# Nanobody mutations against a DUF465 domain-containing protein

The target is a DUF465 domain-containing protein from Acidobacteriota.

Target sequence: MIVAMIDANHISERLASLRLEMSDLRVANARYWSRKEHTALDKQASALRQQRLIEIKLELADMSKRCA

Starting nanobody, numbered sequentially like the target: QVQLVESGGGLVQAGGSLRLSCAASRSTGIPYDFGWYRQAPGKQRELVADILVDGSPLYADSVKGRFTIARDNAKNTAYLQMNSLKPEDTAVYYCNALDPLRIGKNLWGQGTQVTVSS

Computed backbone of the complex, before any changes:
């Protein structure tokens, strides 16, 4: 009983955290793509954000399978 | 050699509507996240809207309630429905697609002009 409630709360907190992170990454990407010129550091940060978005999408898809 | 192709721009009176489309120049099978950006003369390019493969939209505050972004996953095409157009919406509109196979790179279209006359 308590373990099942802790597991559901943990999953819910993880989903909320991942969705918040996705939102922040989308905003950062929009700022990046609004500029025409980028430093090497900007380009590297953009690539890391894109990789992180892919990882989040994969984790969200995996969680969807477990809840189905 | 894949490029994004925008269409649907043109001249319209204030209060009018236009629908922009964005598609890859050939089929790739890649599930892109799409974005629309615009740039008016003498201004910095800005996000208008983007849409993830799952249909989750994001809008700039200046267009919320007037513009709607949508996608057709079967055609891998994005659409921007622009209603209640204002002269300040006048800009070149660019489509952007995030390619998950090429980290750090996006596809860009050449742009389509939207002109809203008062």
């Amino acid at each position: 009983m308590i373990v099942a409630m802790i597991d559901a709360n943990h999953i819910s907190e993880r989903l909320a955290s991942l969705r918040l992170e996705m939102s922040d990454l989308r905003v950062a990407n929009a700022r990046y793509w609004s500029r025409k010129e980028h430093t090497a550091l900007d380009k590297q940060a953009s690539a890391l954000r894109q990789q992180r978005l892919i990882e989040i999408k994969l984790e969200l898809a995996d969680m969807s399978k477990r809840c189905a | 050699q894949v490029q994004l192709v925008e269409s649907g721009g043109g001249l319209v009176q204030a209060g009018g509507s236009l629908r922009l489309s964005c598609a890859a120049s050939r089929s790739t099978g890649i599930p892109y996240d799409f974005g629309w950006y615009r740039q008016a003369p003498g201004k910095q390019r800005e996000l208008v809207a983007d849409i993830l493969v799952d249909g989750s939209p994001l809008y700039a505050d200046s267009v919320k309630g007037r513009f709607t972004i949508a996608r057709d996953n079967a055609k891998n095409t994005a659409y921007l429905q622009m209603n209640s157009l204002k002269p300040e919406d006048t800009a070149v509109y660019y489509c952007n697609a995030l390619d998950p196979l090429r980290i750090g790179k996006n596809l860009w279209g050449q742009g389509t002009q939207v002109t809203v006359s008062s």

All structures and binding effects described here are predicted by computation, and none has been measured in a laboratory.

Trial 1. Pro57Asn in CDR2, together with Leu98Val and Gly104Ala in CDR3, is predicted to be damaging relative to the starting design. Originally, the binder's Pro57 only grazes target Arg26, while Leu98 rests against target Gln50 and the Gly104 backbone hydrogen-bonds to it. The variant cannot be placed reliably on the target, so its contacts are unknown. A shorter side chain at 98 and an added methyl at 104 may disturb the fit around Gln50. The starting design is kept.

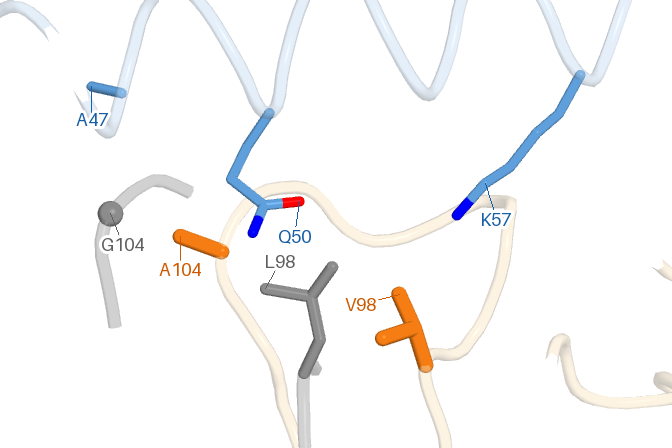
Gly104Ala and Leu98Val near target Ala47, Gln50 and Lys57, with old side chains gray, new ones orange and target residues blue. Dashes in these pictures mark polar contacts in a single prediction; a bond that most other predictions lack is treated as absent in the text.

Trial 2. The combination of Leu52Asp in CDR2 with Leu101Arg and Lys105Ser in CDR3 is predicted to stabilize the complex. Leu52 only lies against target Arg26, whereas Asp52 forms salt bridges with both Arg26 and Lys57, although the binder's Asp33 loses its own bridge to Lys57. Position 101 has no lasting contact before or after, and position 105 gives up marginal contact with target Trp33 and Gln50. A carboxylate between positive side chains is the likeliest source of the gain. All three mutations are carried forward.

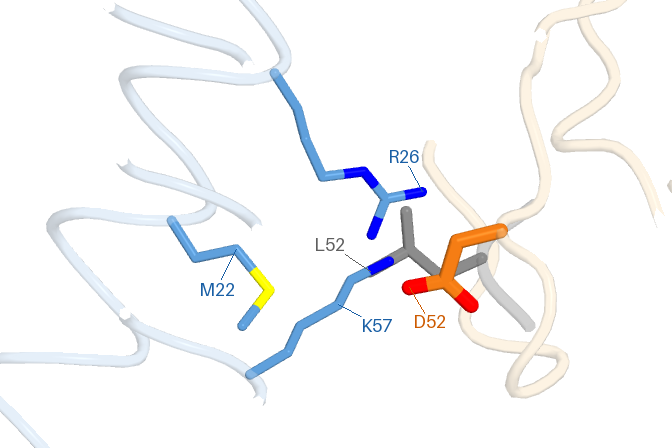
Leu52Asp with target Met22, Arg26 and Lys57.

Trial 3. Asp33Glu in CDR1, with Asp50Gly and Ile51Leu in CDR2, is expected to give a much weaker binder than the best design so far. In that design, the binder's Asp33 has no stable partner and Ile51 only brushes target Arg26, but Asp50 forms a salt bridge with this arginine. No dependable binding mode emerges for the variant. Glycine cannot supply the charge pairing, which plausibly explains the loss, and the mutations are dropped.

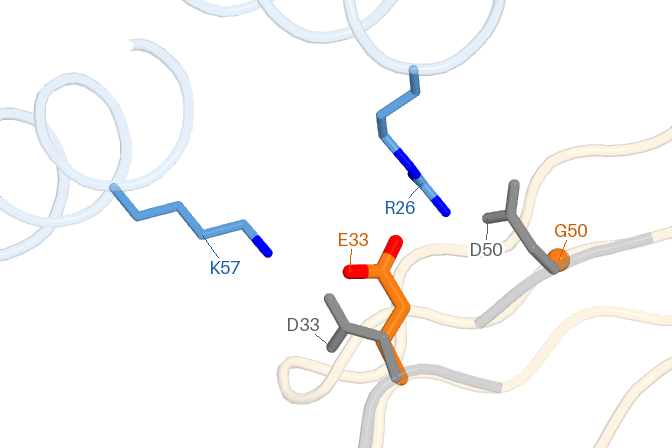
Asp50Gly and Asp33Glu with target Arg26 and Lys57.

Trial 4. Asp52Trp and Leu58Tyr in CDR2, plus Asn96Val in CDR3, are predicted to destabilize the complex severely. Beforehand, the binder's Asp52 pairs with target Arg26 and Lys57, its Leu58 lies against Arg26 and Val27, and Asn96 skims target Trp33. The variant's position on the target is uncertain. The two aromatic rings remove a negative charge and may crowd the space around Arg26. None of the mutations is kept.

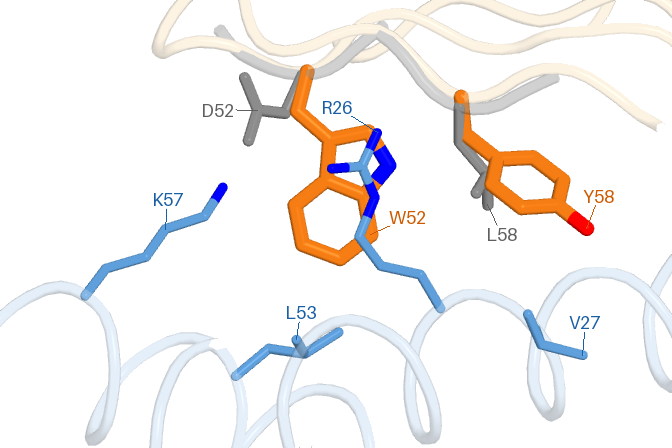
Asp52Trp and Leu58Tyr, overlaid on the earlier pose, with target Arg26, Val27 and Lys57.

Trial 5. Two CDR3 mutations, Asn96Leu and Ile103Arg, are together predicted to be advantageous. Leu96 sits against target Trp33, which the asparagine hardly reached, and the binder's Leu98 now meets the same ring. Arg103 keeps the isoleucine's contact with target Ala47 but loses those with Gln50 and Gln51. Since position 103 gives up contacts, the benefit probably comes from covering the tryptophan with nonpolar side chains. The variant becomes the best design so far.

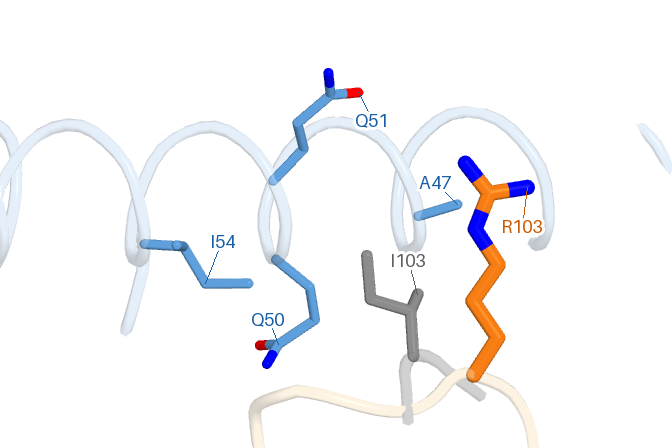
Ile103Arg with target Ala47, Gln50, Gln51 and Ile54.

Trial 6. With Leu96Asn, Pro100Ser and Asn106Gln in CDR3, the nanobody is expected to be a much weaker binder. Asn96 again makes little contact with target Trp33, while Gln106 lies against that ring as Asn106 did. Ser100 lacks the backbone hydrogen bond that Pro100 made to target Gln50, and only brushes Gln50, Ile54 and Lys57. Elsewhere on the binder, Arg103 reaches Gln50, and Asp33 replaces Asp54 as the salt-bridge partner of Lys57. Loss of the leucine beside Trp33 is a reasonable suspect, and the set is discarded.

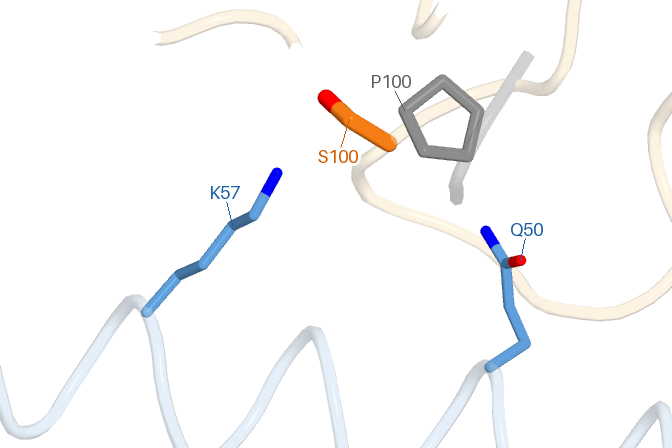
Pro100Ser with target Gln50 and Lys57.

Trial 7. Changing CDR2 by Asp52Thr, Ser56Asn and Pro57Phe is predicted to be highly damaging. In the best design so far, Asp52 pairs with target Arg26 and Lys57, Ser56 hydrogen-bonds to Arg26 through both backbone and side chain, and Pro57 sits at the arginine's edge. The variant finds no convincing placement. Threonine has no charge and asparagine is longer than serine, so the polar network around Arg26 may fail. The mutations are not retained.

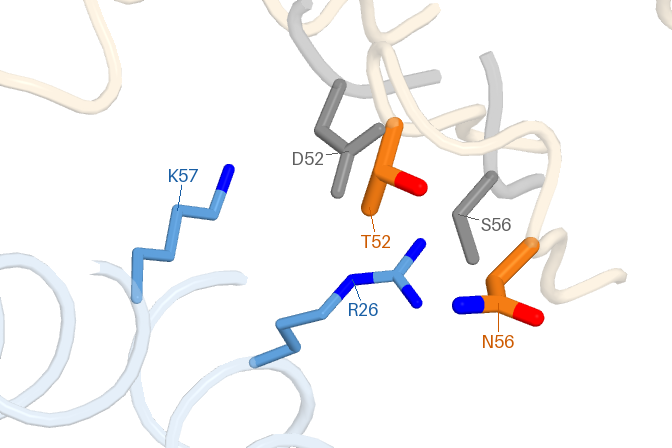
Asp52Thr and Ser56Asn with target Arg26 and Lys57.

Trial 8. Leu98Asn, Pro100Ser and Arg103Ile, all in CDR3, are predicted to stabilize the complex. The restored Ile103 spans target Ala47, Gln50 and Gln51, where arginine met only Ala47, so a compact nonpolar side chain seems to suit this helical surface. Asn98 largely withdraws from target Trp33, and Ser100 exchanges the backbone hydrogen bond to Gln50 for light contact with Gln50, Ile54 and Lys57. The binder's Asp33 again takes over from Asp54 in pairing with Lys57. That switch also occurs in trial 6, so it does not ensure a gain. All three mutations enter the best design so far.

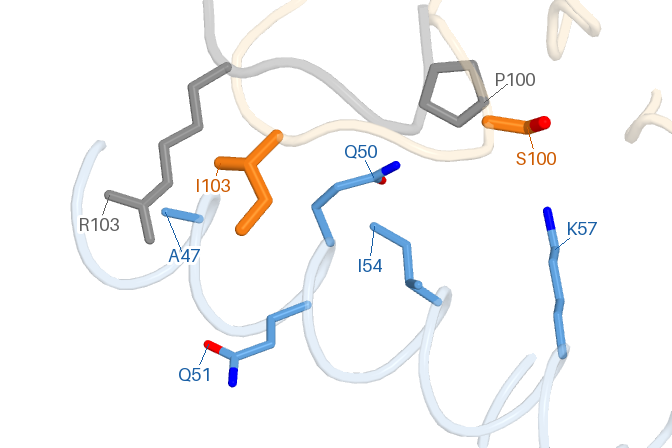
Arg103Ile and Pro100Ser with target Ala47, Gln50, Gln51, Ile54 and Lys57.

Trial 9. The CDR3 pair Asp99Tyr and Ser100Tyr is predicted to be damaging. Tyr100 leans on target Gln50 more than serine did, but Tyr99 loses the aspartate's backbone hydrogen bond to Gln50 and finds no regular partner. The binder's Arg102 and Ile103 also lose their contacts with Gln50. Its Asn98 gains contact with target Trp33, and Asp54 displaces Asp33 at target Lys57. The adjacent rings apparently reshape the loop at the expense of its hold on Gln50, and neither is kept.

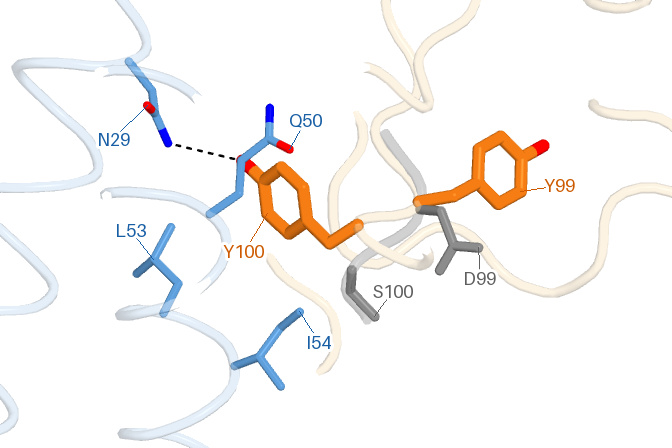
Ser100Tyr and Asp99Tyr, with the earlier binder overlaid on the new pose, near target Asn29, Gln50 and Ile54.

Trial 10. Val53Ile in CDR2, with Arg102Leu and Asn106Met in CDR3, is predicted to destabilize the complex strongly. Position 53 stays at the fringe of target Lys57, and Met106 preserves the contact with target Trp33. The clearest difference is at 102, where the backbone hydrogen bond to target Gln50 disappears and leucine only grazes Gln50 and Ile54. A side chain can affect such a bond indirectly through loop shape, which may be happening here. The variant is set aside.

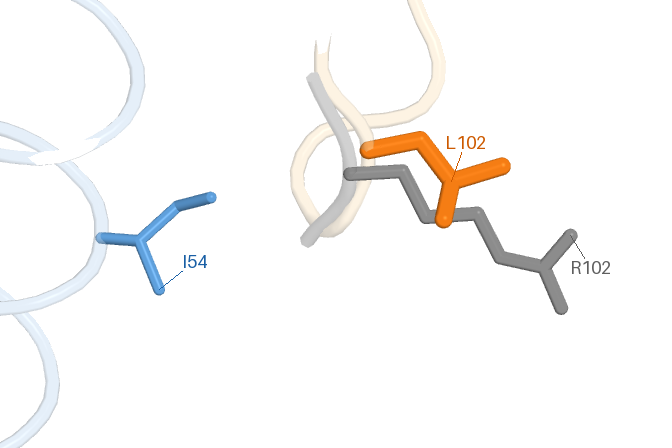
Arg102Leu beside target Ile54.

Trial 11. A much weaker binder is expected from Ser56Gly and Leu58Ala in CDR2 combined with Leu96Asn in CDR3. Before mutation, the binder's Ser56 hydrogen-bonds to target Arg26, its Leu58 flanks that arginine, and Leu96 covers target Trp33. The modelled variant has no trustworthy orientation. Removing a hydroxyl and two leucine side chains probably undermines both sites at once, so the best design so far stands.

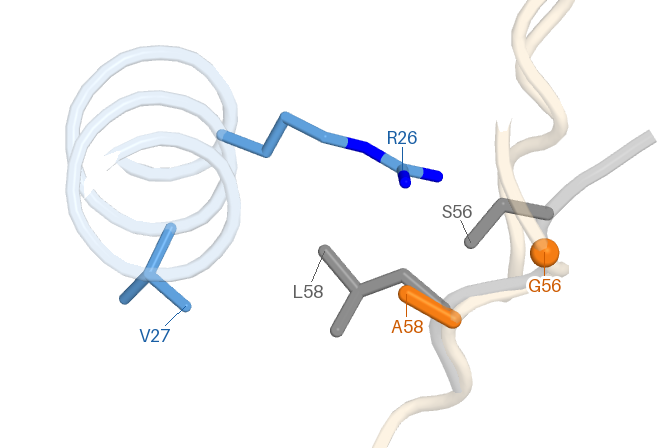
Ser56Gly and Leu58Ala, overlaid on the earlier pose, with target Arg26 and Val27.

Trial 12. Asp52Glu and Leu58Ile, both conservative CDR2 mutations, are predicted to be severely damaging. Both new residues still lie against target Arg26, but Glu52 does not reproduce the aspartate's salt bridge. In the framework, Gln39 loses its hydrogen bond to target Lys36, and Arg45 trades its bond to the target Trp33 backbone for contact with Ser34. Charge alone appears insufficient at 52: the longer glutamate, or the different branching at 58, may shift the whole binder. Both mutations are dropped.

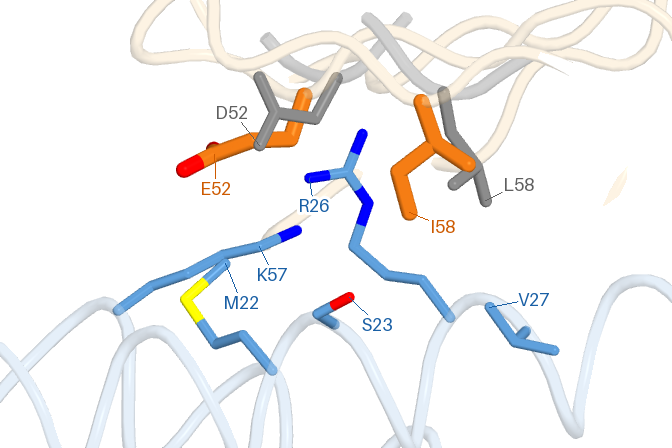
Asp52Glu and Leu58Ile with target Ser23, Arg26, Val27 and Lys57.

Trial 13. Pro57Asp in CDR2, with Arg101Tyr and Arg102Leu in CDR3, is predicted to destabilize the complex markedly. Asp57 remains as peripheral to target Arg26 as proline was. Tyr101 settles against the target's Lys57 and Leu58, where Arg101 only skimmed Ile54. However, Leu102 again lacks the backbone hydrogen bond to target Gln50, and framework Tyr37 and Gln39 lose contact with target Ser34 and Lys36, respectively. The added aromatic contact seems unable to offset these losses, and the set is not adopted.

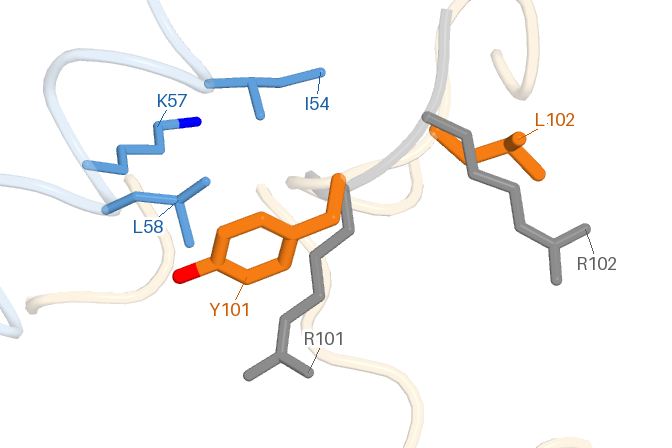
Arg101Tyr and Arg102Leu with target Ile54, Lys57 and Leu58.

Trial 14. The variant carrying Asp50Ser and Ile51Tyr in CDR2 and Ser100His in CDR3 is expected to be a far weaker binder. Its binding geometry remains unresolved. Of the replaced residues, Ile51 and Ser100 make only glancing contacts, while Asp50 holds a salt bridge to target Arg26. As in trial 3, removing that charge is the simplest explanation, although position 51 changes in both trials too. The mutations are discarded.

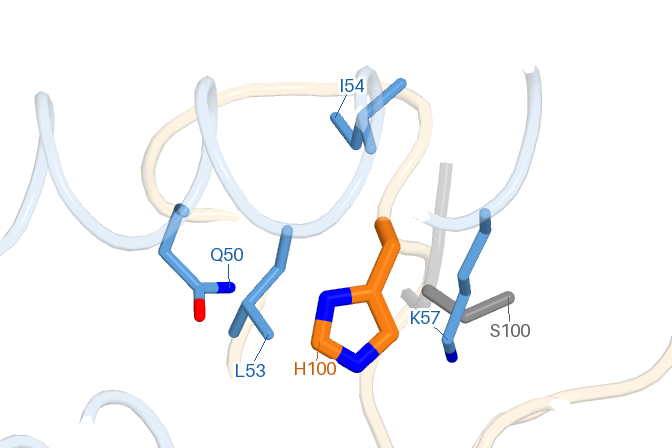
Ser100His with target Gln50, Ile54 and Lys57.

Trial 15. Ser100Pro and Asn106Ser in CDR3 are together predicted to be damaging. Ser106 still meets target Trp33. Pro100 keeps light contact with target Gln50 and Ile54 but not Lys57, and the binder's Asp33 loses its salt bridge to that lysine. This mirrors trials 6 and 8, suggesting that serine at 100 helps the bridge form. Ser100 and Asn106 stay.

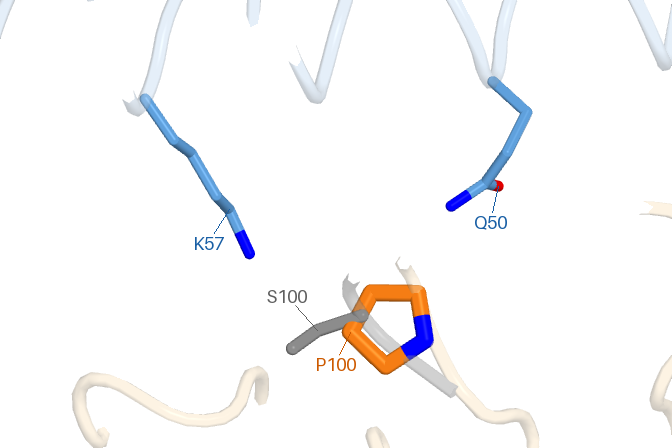
Ser100Pro with target Gln50 and Lys57.

Trial 16. Asp33Tyr in CDR1, with Arg101Ile and Asn106Tyr in CDR3, is predicted to destabilize the complex greatly. Beforehand, the binder's Asp33 pairs with target Lys57, Arg101 brushes target Ile54, and Asn106 lies against target Trp33. No credible arrangement is obtained for the variant. Tyrosine cannot form the salt bridge at 33 and may be too bulky at 106. Nothing is carried forward.

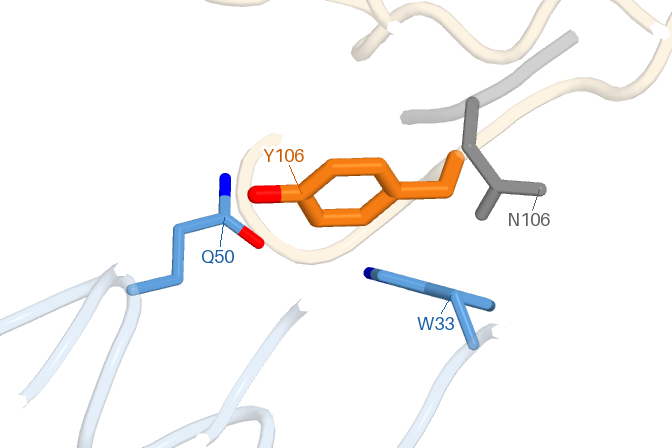
Asn106Tyr with target Trp33 and Gln50.

Trial 17. Asp50Val and Pro57Val in CDR2, combined with Asn106Tyr in CDR3, are predicted to be highly damaging. Here too the variant cannot be positioned with confidence. Valine removes the charge that pairs Asp50 with target Arg26, whereas Pro57 had little contact to lose. Tyr106 may again crowd target Trp33, but these effects cannot be separated, and the mutations are dropped.

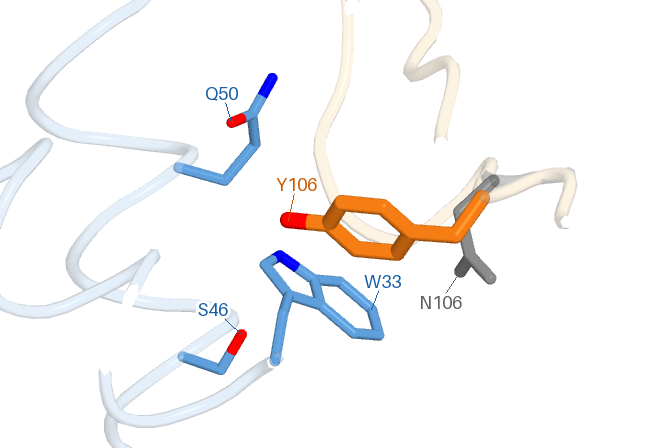
Asn106Tyr, overlaid on the earlier pose, with target Trp33, Ser46 and Gln50.

The best design overall comes from trial 8 and differs from the start by Leu52Asp, Asn96Leu, Leu98Asn, Pro100Ser, Leu101Arg and Lys105Ser. Its interface is modelled with confidence, and it is expected to be a much stronger binder than the starting nanobody.

Final sequence: QVQLVESGGGLVQAGGSLRLSCAASRSTGIPYDFGWYRQAPGKQRELVADIDVDGSPLYADSVKGRFTIARDNAKNTAYLQMNSLKPEDTAVYYCLANDSRRIGSNLWGQGTQVTVSS

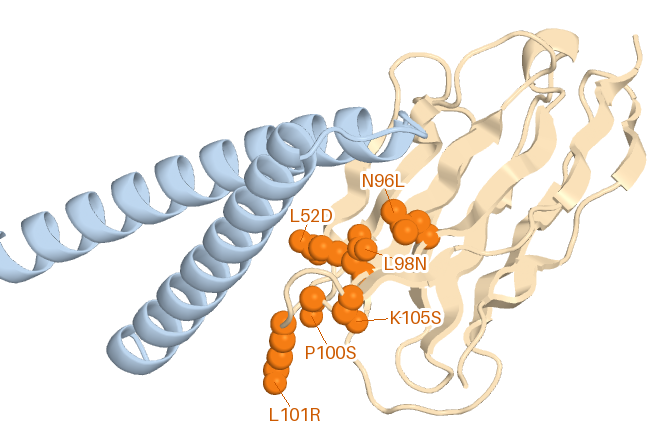
The final complex, with the target pale blue, the binder pale orange and side chains that differ from the start as orange spheres.

The predictions favor a binder that engages three areas of the target's helices, although no mutation is tested alone. At target Arg26 and Lys57, they favor short acidic side chains: binder Asp50 and Asp52 for the arginine and Asp33 for the lysine. The binder's Ser56 adds hydrogen bonds to Arg26, and its Leu58 adds nonpolar contact.

At target Trp33, they favor leucine at binder position 96, alongside Tyr37, Asn106 and Trp108. The framework extends this area, with Tyr37 and Leu47 meeting target Ala30 and Ser34, Arg45 bonding to the Trp33 backbone, and Gln39 bonding to Lys36 in the adjoining loop.

At target Gln50, they favor a CDR3 shape that presents the backbones of Asp99 and Arg102 for hydrogen bonding, with a small serine at 100 and isoleucine at 103 across target Ala47, Gln50 and Gln51.

The changes to avoid, each judged in combination with others, are removing the aspartates at binder positions 33, 50 or 52, lengthening Asp52, returning Leu96 to asparagine, replacing Arg102 with leucine, and placing aromatic rings at 58, 99, 100 or 106.